# Side-chain swaps in a minibinder against ribonuclease P subunit p20

The target is human p20, a protein subunit of the tRNA-processing enzyme ribonuclease P. The binding site combines the exposed edge of a β-strand with the face of a neighboring helix.

Target sequence: MAENREPRGAVEAELDPVEYTLRKRLPSRLPRRPNDIYVNMKTDFKAQLARCQKLLDGGARGQNACSEIYIHGLGLAINRAINIALQLQAGSFGSLQVAANTSTVELVDELEPETDTREPLTRIRNNSAIHIRVFRVTPK

Starting binder, 64 residues: QFPPSITFTNVDPDVLKYIFKSFRKFLKKRKKGDDDDDDDDDDELTSSFTLRLSSPDKFTFVIQ

Co-folded model of the target and the binder:
Amino acid sequence: MAENREPRGAVEAELDPVEYTLRKRLPSRLPRRPNDIYVNMKTDFKAQLARCQKLLDGGARGQNACSEIYIHGLGLAINRAINIALQLQAGSFGSLQVAANTSTVELVDELEPETDTREPLTRIRNNSAIHIRVFRVTPK
Amino acid sequence: QFPPSITFTNVDPDVLKYIFKSFRKFLKKRKKGDDDDDDDDDDELTSSFTLRLSSPDKFTFVIQ
């Protein structure tokens, strides 16, 4: 992994909101995989649920069905991630298992100045995250 | 039988409370989908789930 380059802005809660605009950056940690679903609170719940279901079911004949997906939730989205996983499992009649773990994720916020300075400030926040593996099992 | 369940490993204490809240909300919604309860919860802790320990750091919530 590339070394940490975030400058310690040292600016905490004293930012003047008129002088800075918060701009979130994508976490630099995780590559995007087709079976990774990152839950957020902006997208419609049923749409995210349907996307997860579609990945597990695949196409018309199960073509390209994923045998497992990973649902990731950060902060407030943890509740939603758990509920998506539960609904997938409840509708699966025992064919899906769910395993979850948690981690602390560093969020890197970039604060862009409104002026010409172009001196962005980087703020690092820790937040809790859940990672939920939903995978197909065959009862033997 | 294989009732619905989620297995948790490496659980951060901060997330544990979200997990309990999520299960309680899920069970209440299945019951009626009604409004909120009063504030005398916790004493009655979702009577329809079972907690199983698989190892010192591995828990499974089983939904009945």

At the start, the binder's first strand pairs with the target backbone at V98 and A100, while its helix lies along target I78, N79, I82, L86 and Q87. All structures and effects on binding here are computed estimates, not measurements.

Each step modifies the parent sequence, meaning the best design so far. Swaps always refer to binder residues.

## 1. Q1N/T9S

Binder Q1, at the N-terminus, has no stable contact, while T9, in the first strand, pairs with the backbone of target A100. In the prediction, Q1N/T9S pushes binding upward, and the variant becomes the parent sequence. N1 also lacks a stable contact and S9 keeps the same pairing, so the contacts do not explain the gain, and neither swap can be credited alone.

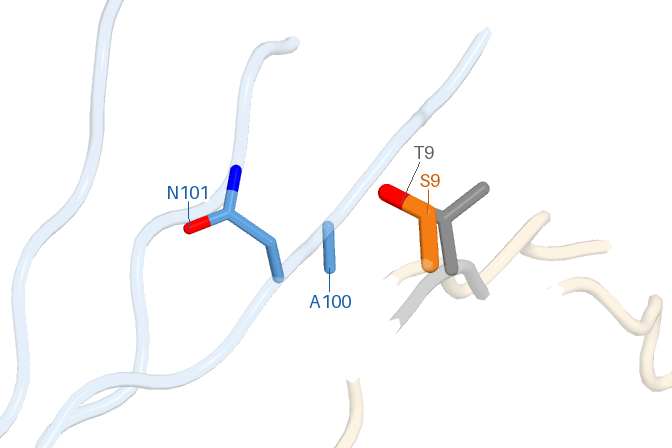
T9S beside target A100 and N101, with the old side chain in gray, the new one in orange and target residues in blue. Throughout, dashed lines are the polar contacts of just the one model drawn; a bond that most other predictions lack is treated as absent in the text.

## 2. Y18R

Y18, on the binder helix, rests against target I78. Carrying Y18R, the modelled complex appears far less stable than with the parent sequence, and the swap is dropped. The binder can no longer be placed reliably, suggesting that this version depends on the ring's packing.

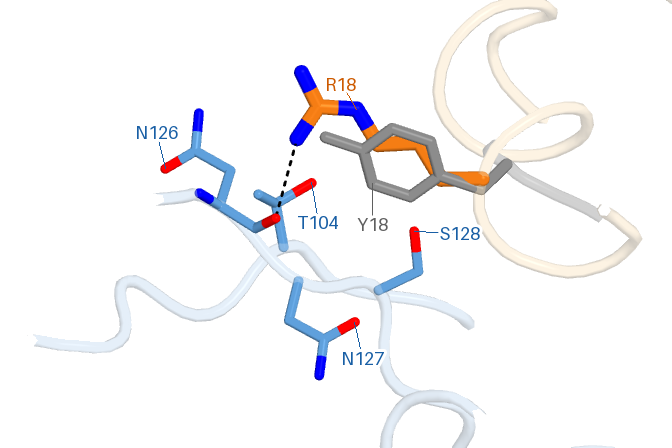
Y18R, with the parent superimposed on the variant, near target T104, N126, N127 and S128.

## 3. F8W

F8, in the binder's first strand, lies against target A100. The F8W variant is predicted to associate far less readily than the parent sequence, so F8 stays. No dependable binding mode emerges. The larger indole may not fit so close to the paired backbones.

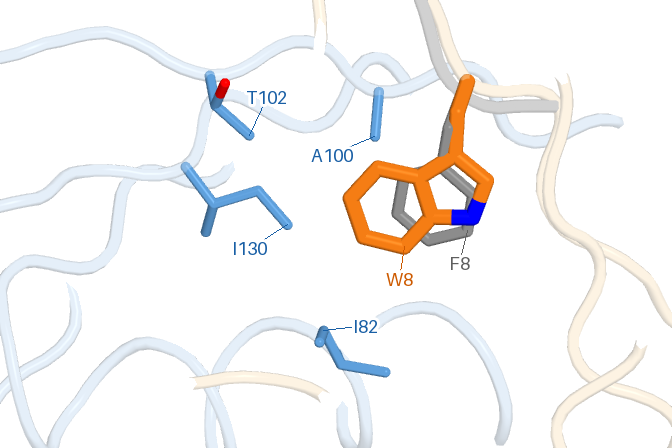
F8W among target I82, A100, T102 and I130.

## 4. I6L

Binder I6, on the same strand, touches target L86 and V98. Relative to the parent sequence, I6L is expected to be strongly detrimental to binding and is discarded. Its contacts are uncertain. Leucine is similarly hydrophobic, so isoleucine's shape or its greater preference for strands probably matters.

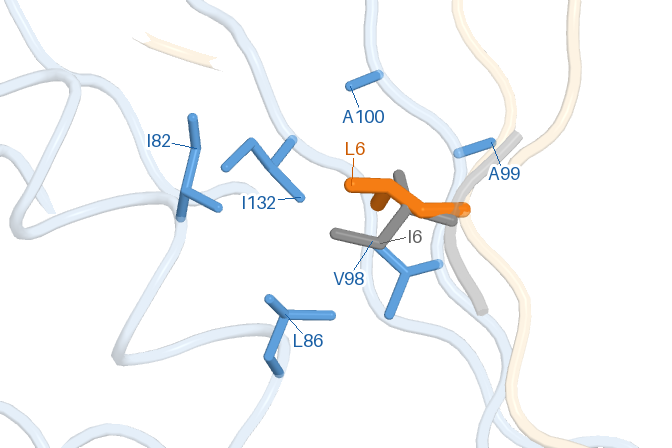
I6L among target I82, L86, V98, A100 and I132.

## 5. V11H/S22T

Binder loop residue V11 grazes target T102, while helix residue S22 hydrogen-bonds to target N79 and sits against I82. Introducing V11H/S22T sharply decreases predicted affinity, and neither is kept. The binder's position becomes unclear. Threonine's extra methyl may crowd the target helix, but the histidine could equally be responsible.

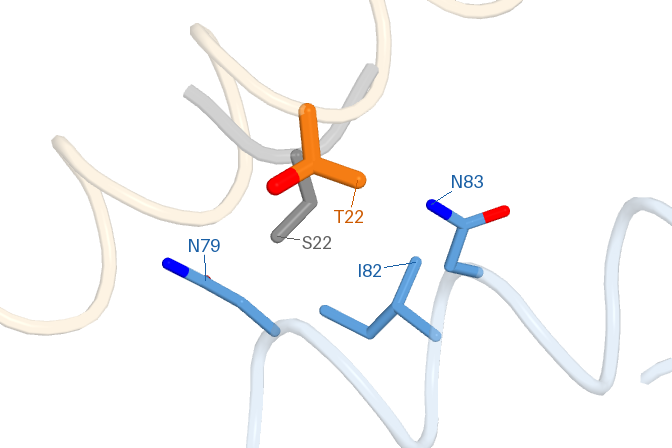
S22T beside target N79, I82 and N83.

## 6. F20K

F20, on the binder helix, has no persistent contact with the target. F20K pushes computed binding downward and is dropped. There is no reliable geometry to explain the loss, although phenylalanine might support the binder's own fold in a way that charged lysine cannot.

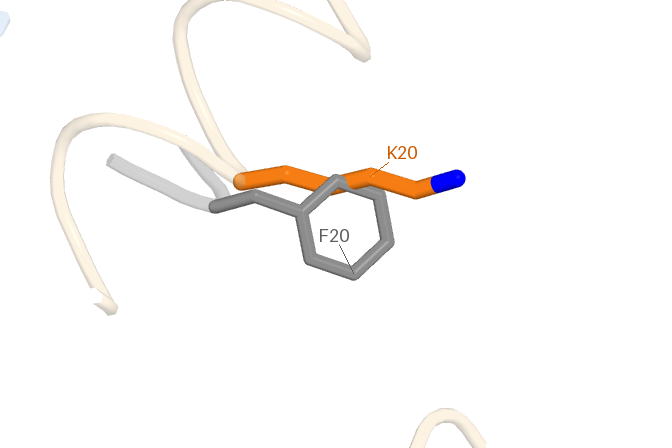
F20K, with no target residue close enough to draw.

## 7. S9T/D12T

Binder S9 pairs with target A100, and the backbone of loop residue D12 bonds to target T102. With S9T/D12T, the modelled complex appears about as stable as with the parent sequence, which is retained. T9 adds hydrogen bonds to target A100, N101 and T102, and T12 bonds to target T104. Elsewhere, binder N1 and F8 gain packing, while V15 and I19 lose theirs on target I78 and I82, so the changes may cancel.

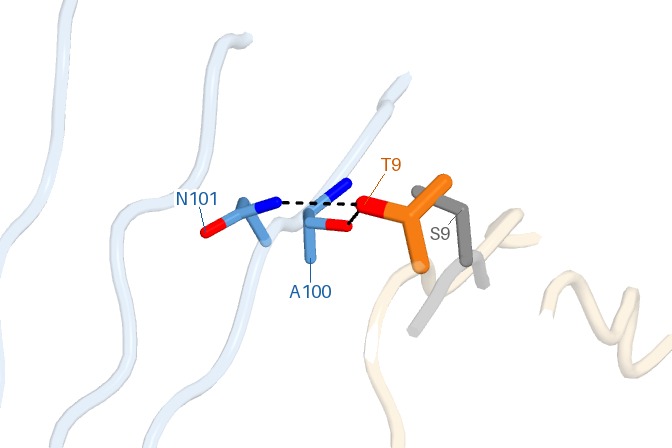
S9T beside target A100 and N101.

## 8. V15M

V15, early in the binder helix, nestles against target I78 and T102. The V15M variant is predicted to associate less readily than the parent sequence and is set aside. Its placement is uncertain. The longer side chain may be hard to accommodate in this version of the binder.

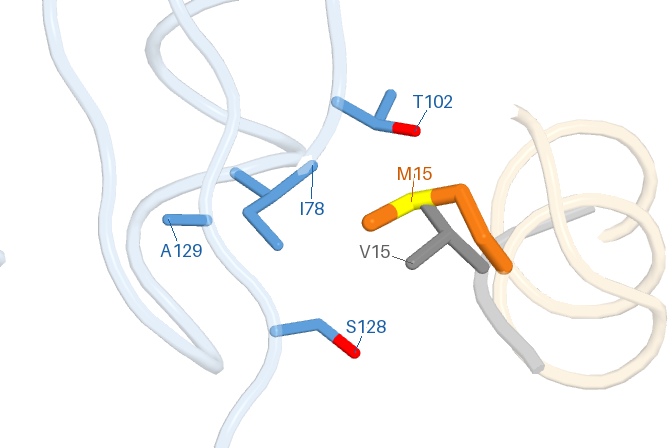
V15M among target I78, T102, S128 and A129.

## 9. K25Y

K25, farther along the binder helix, makes no lasting target contact. K25Y is expected to be slightly beneficial for binding and joins the parent sequence. Y25 leans on target N83, so its ring plausibly extends the contact between the helices.

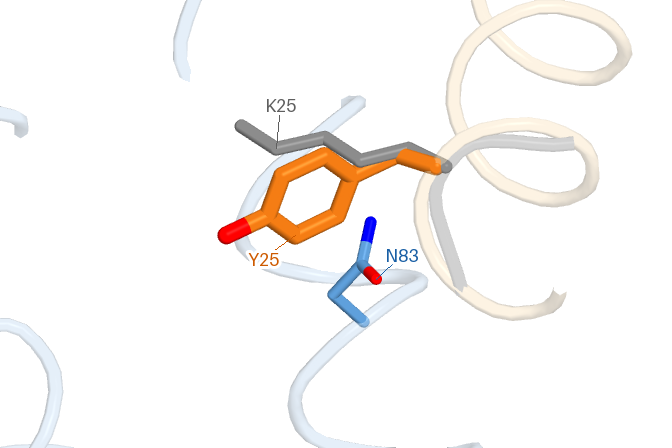
K25Y beside target N83.

## 10. P4Y/K29S

P4, in the binder's opening loop, touches target A90, and helix residue K29 brushes target Q87. Introducing P4Y/K29S decreases predicted affinity, so both are dropped. Y4 reaches target Q89 and A90, S29 has no stable partner, and binder D14 gains a salt bridge to target R8. Losses elsewhere, including binder F23 on target I82 and Y25 on N83, may outweigh these additions.

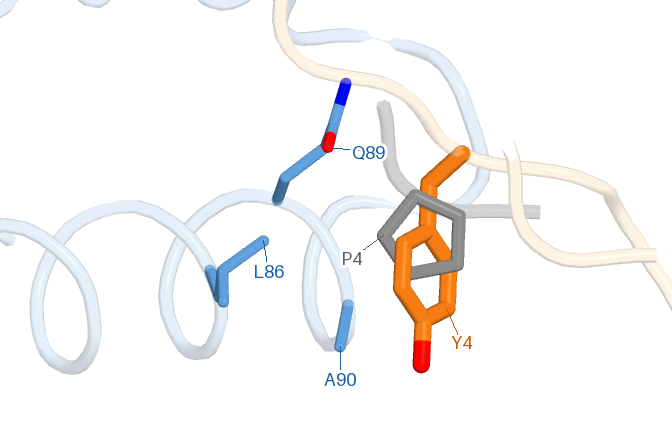
P4Y near target L86, Q89 and A90.

## 11. D40E/R52Q

Neither D40, in the binder's acidic loop, nor R52, in its second strand, holds a target contact. Basically, D40E/R52Q moves predicted binding nowhere, and the parent sequence stands. Some contacts shift elsewhere, but neither new residue engages the target, which probably explains the tolerance.

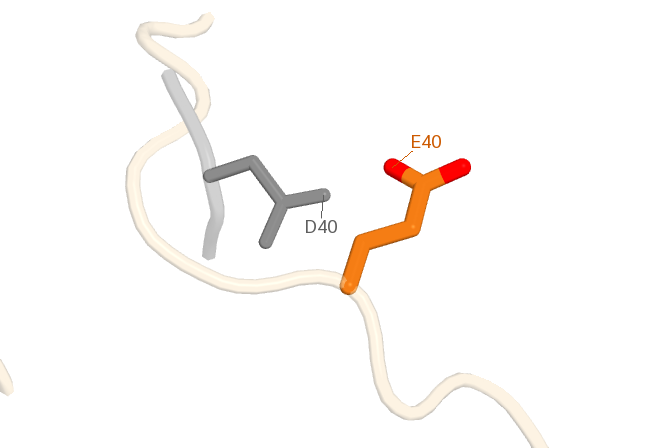
D40E, with the parent superimposed on the variant and no target residue near enough to draw.

## 12. Y18R

Binder Y18 still rests on target I78, now in a parent sequence containing Y25. Carrying Y18R, the modelled complex appears about as stable as before, and the swap is not adopted. R18 bonds to the backbone of target G75 and lies along I78 and N79, while binder Y25 leaves target N83. Only K25Y separates this from step 2, so it seems to make arginine tolerable, though the contacts do not show how.

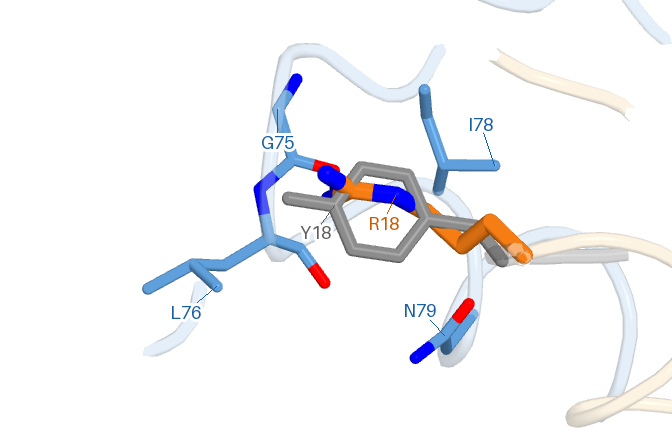
Y18R beside target G75, L76, I78 and N79.

## 13. F2P/Y18R

Binder loop residue F2 touches target G94, and Y18 touches target I78. The F2P/Y18R variant is predicted to associate about as readily as the parent sequence, which stays. P2 meets target F93 and G94, while R18 lies against target L76, I78 and N79. R18 also bonds to N79 as binder S22 loses that bond, perhaps an even trade.

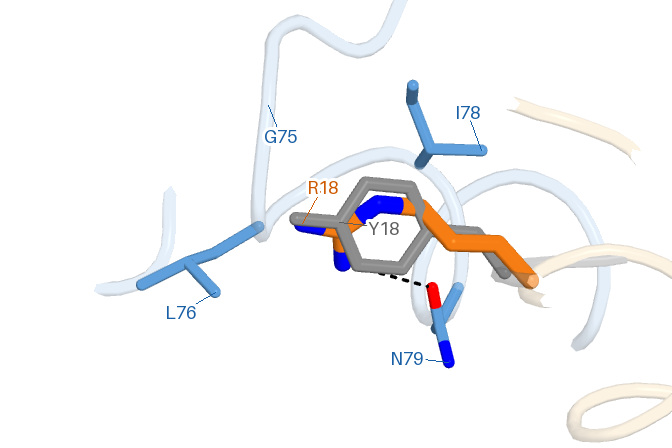
Y18R in the F2P/Y18R variant, with target G75, L76, I78 and N79.

## 14. S9T

Binder S9 pairs with the backbone of target A100, and this swap restores the starting threonine. S9T is expected to be neutral for binding and is not kept. T9 makes the same pairing, which probably works with either small side chain. This hints that Q1N matters in step 1, although the background differs.

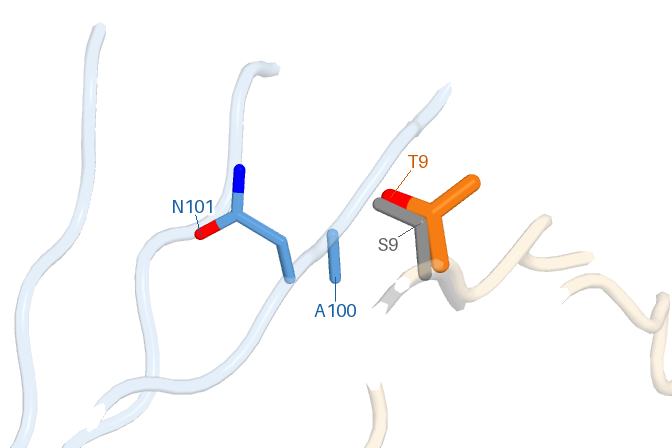
S9T next to target A100 and N101.

## 15. F8I/I19Y

Binder F8 sits on target A100, and helix residue I19 on target I82. Introducing F8I/I19Y greatly decreases predicted affinity, and the pair is discarded. No trustworthy arrangement results. Shrinking one side chain and enlarging the other may spoil the hydrophobic fit, but their effects cannot be separated.

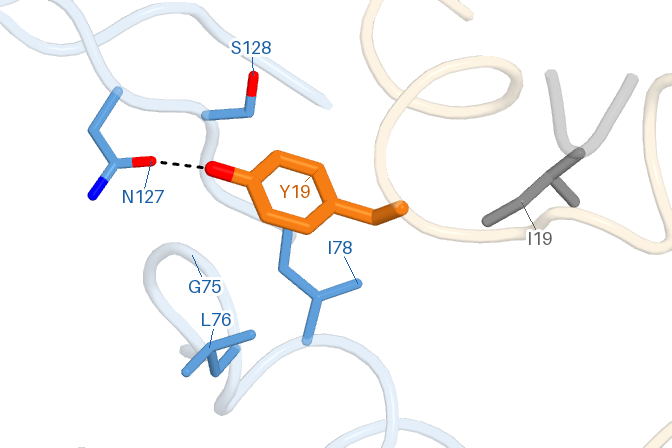
I19Y, with the parent superimposed on the variant, near target G75, L76, I78, N127 and S128.

## 16. D12S

Binder D12 hydrogen-bonds to target S128 and, through its backbone, to T102. D12S pushes computed binding neither up nor down, so D12 remains. S12 only skims target T102. Among other shifts, binder F8 gains target I82 and N10 bonds to target N101, which may compensate.

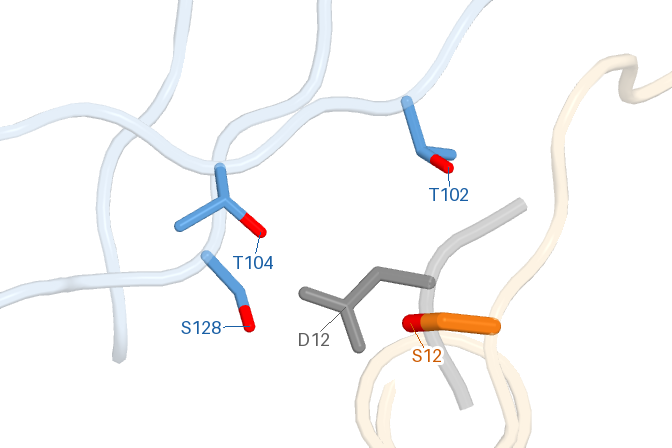
D12S near target T102, T104 and S128.

## 17. S9H/V15N

Binder S9 pairs with target A100, while V15 contacts target I78 and T102. Carrying S9H/V15N, the modelled complex appears far less stable than with the parent sequence, and both swaps are dropped. The new contacts cannot be assigned. Polar asparagine may suit target I78 poorly, though histidine could also disturb the strand.

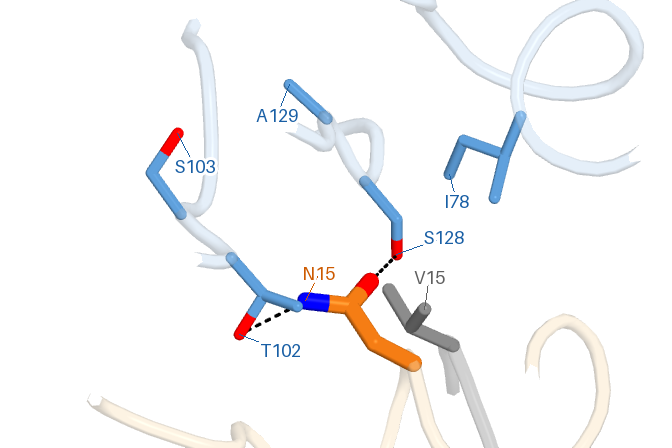
V15N among target I78, T102, S103, S128 and A129.

## 18. V15M

Binder V15 sits against target I78 and T102, as in step 8, but Y25 is now present. The V15M variant is predicted to associate more readily than the parent sequence and replaces it. M15 keeps both partners, binder F8 gains target I82, and S9 gains target N101 and T102. Binder T7 loses its bond to target V98, and D12 its bonds to T102 and S128. Flexible methionine may let the interface settle differently, a benefit that apparently depends on K25Y.

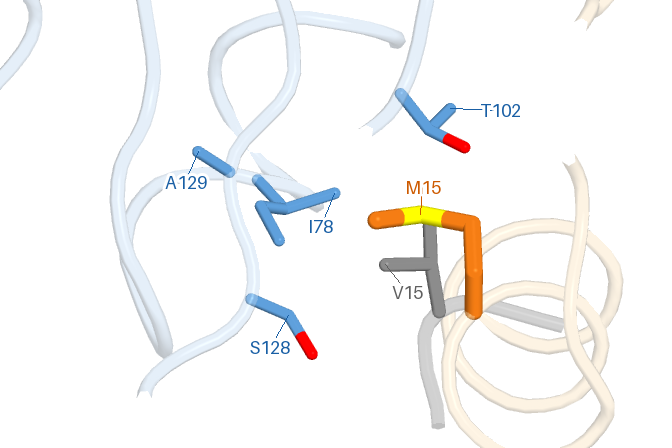
V15M beside target I78, T102, S128 and A129.

## 19. Y18R

Binder Y18, about a helical turn from M15, now touches target G75 and I78. Relative to the parent sequence, Y18R is expected to be slightly beneficial for binding and is kept. R18 hydrogen-bonds to the backbone of target G75. With M15 covering target I78, the ring may be dispensable, freeing this position for a polar contact.

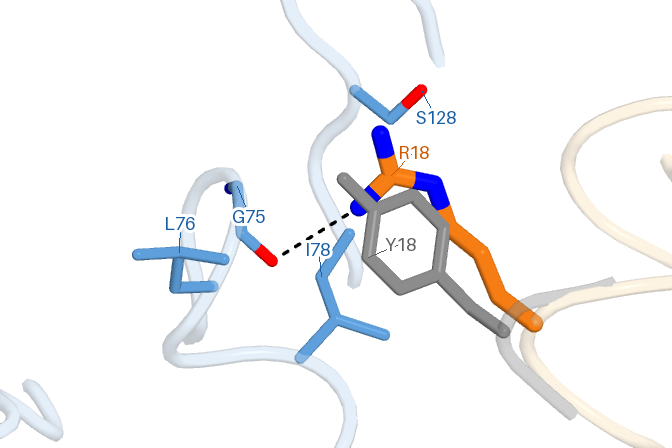
Y18R near target G75, L76, I78 and S128.

## The resulting binder

The best design overall comes from step 19 and carries Q1N/T9S/V15M/Y18R/K25Y. Its predicted binding is far better than that of the starting binder, with moderate confidence in the modelled interface.

Final sequence: NFPPSITFSNVDPDMLKRIFKSFRYFLKKRKKGDDDDDDDDDDELTSSFTLRLSSPDKFTFVIQ

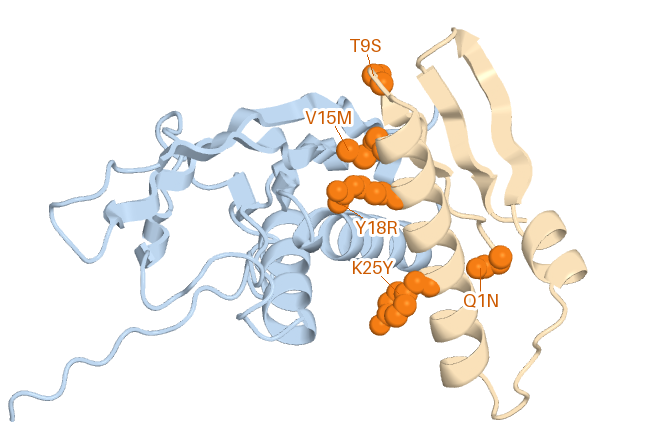
The whole final complex, with the target in pale blue, the binder in pale orange and side chains that differ from the start as orange spheres.

## What this target wants

The predictions favor a binder strand whose positions 7 and 9 pair with the target backbone at A100 and T102. Serine and threonine both serve at position 9. The hydrophobic positions look stricter: isoleucine at 6 against target L86 and V98, and phenylalanine at 8 against target I82, A100 and I130.

On the binder helix, they favor methionine at 15 over target I78 and T102 and, slightly, arginine at 18 bonding to target G75 and tyrosine at 25 on target N83. Small, polar S22 fits against target N79 and I82. Aromatic F23 and F26 cover target I82, L86 and Q87, although neither is varied here.

The predictions disfavor I6L, F8W and F20K, along with the pairs V11H/S22T, P4Y/K29S, F8I/I19Y and S9H/V15N, in which the responsible swap is unresolved. They also disfavor V15M or Y18R while K25 remains. Methionine at 15 is favored once Y25 is present, and arginine at 18 gains its small predicted advantage only with both in place.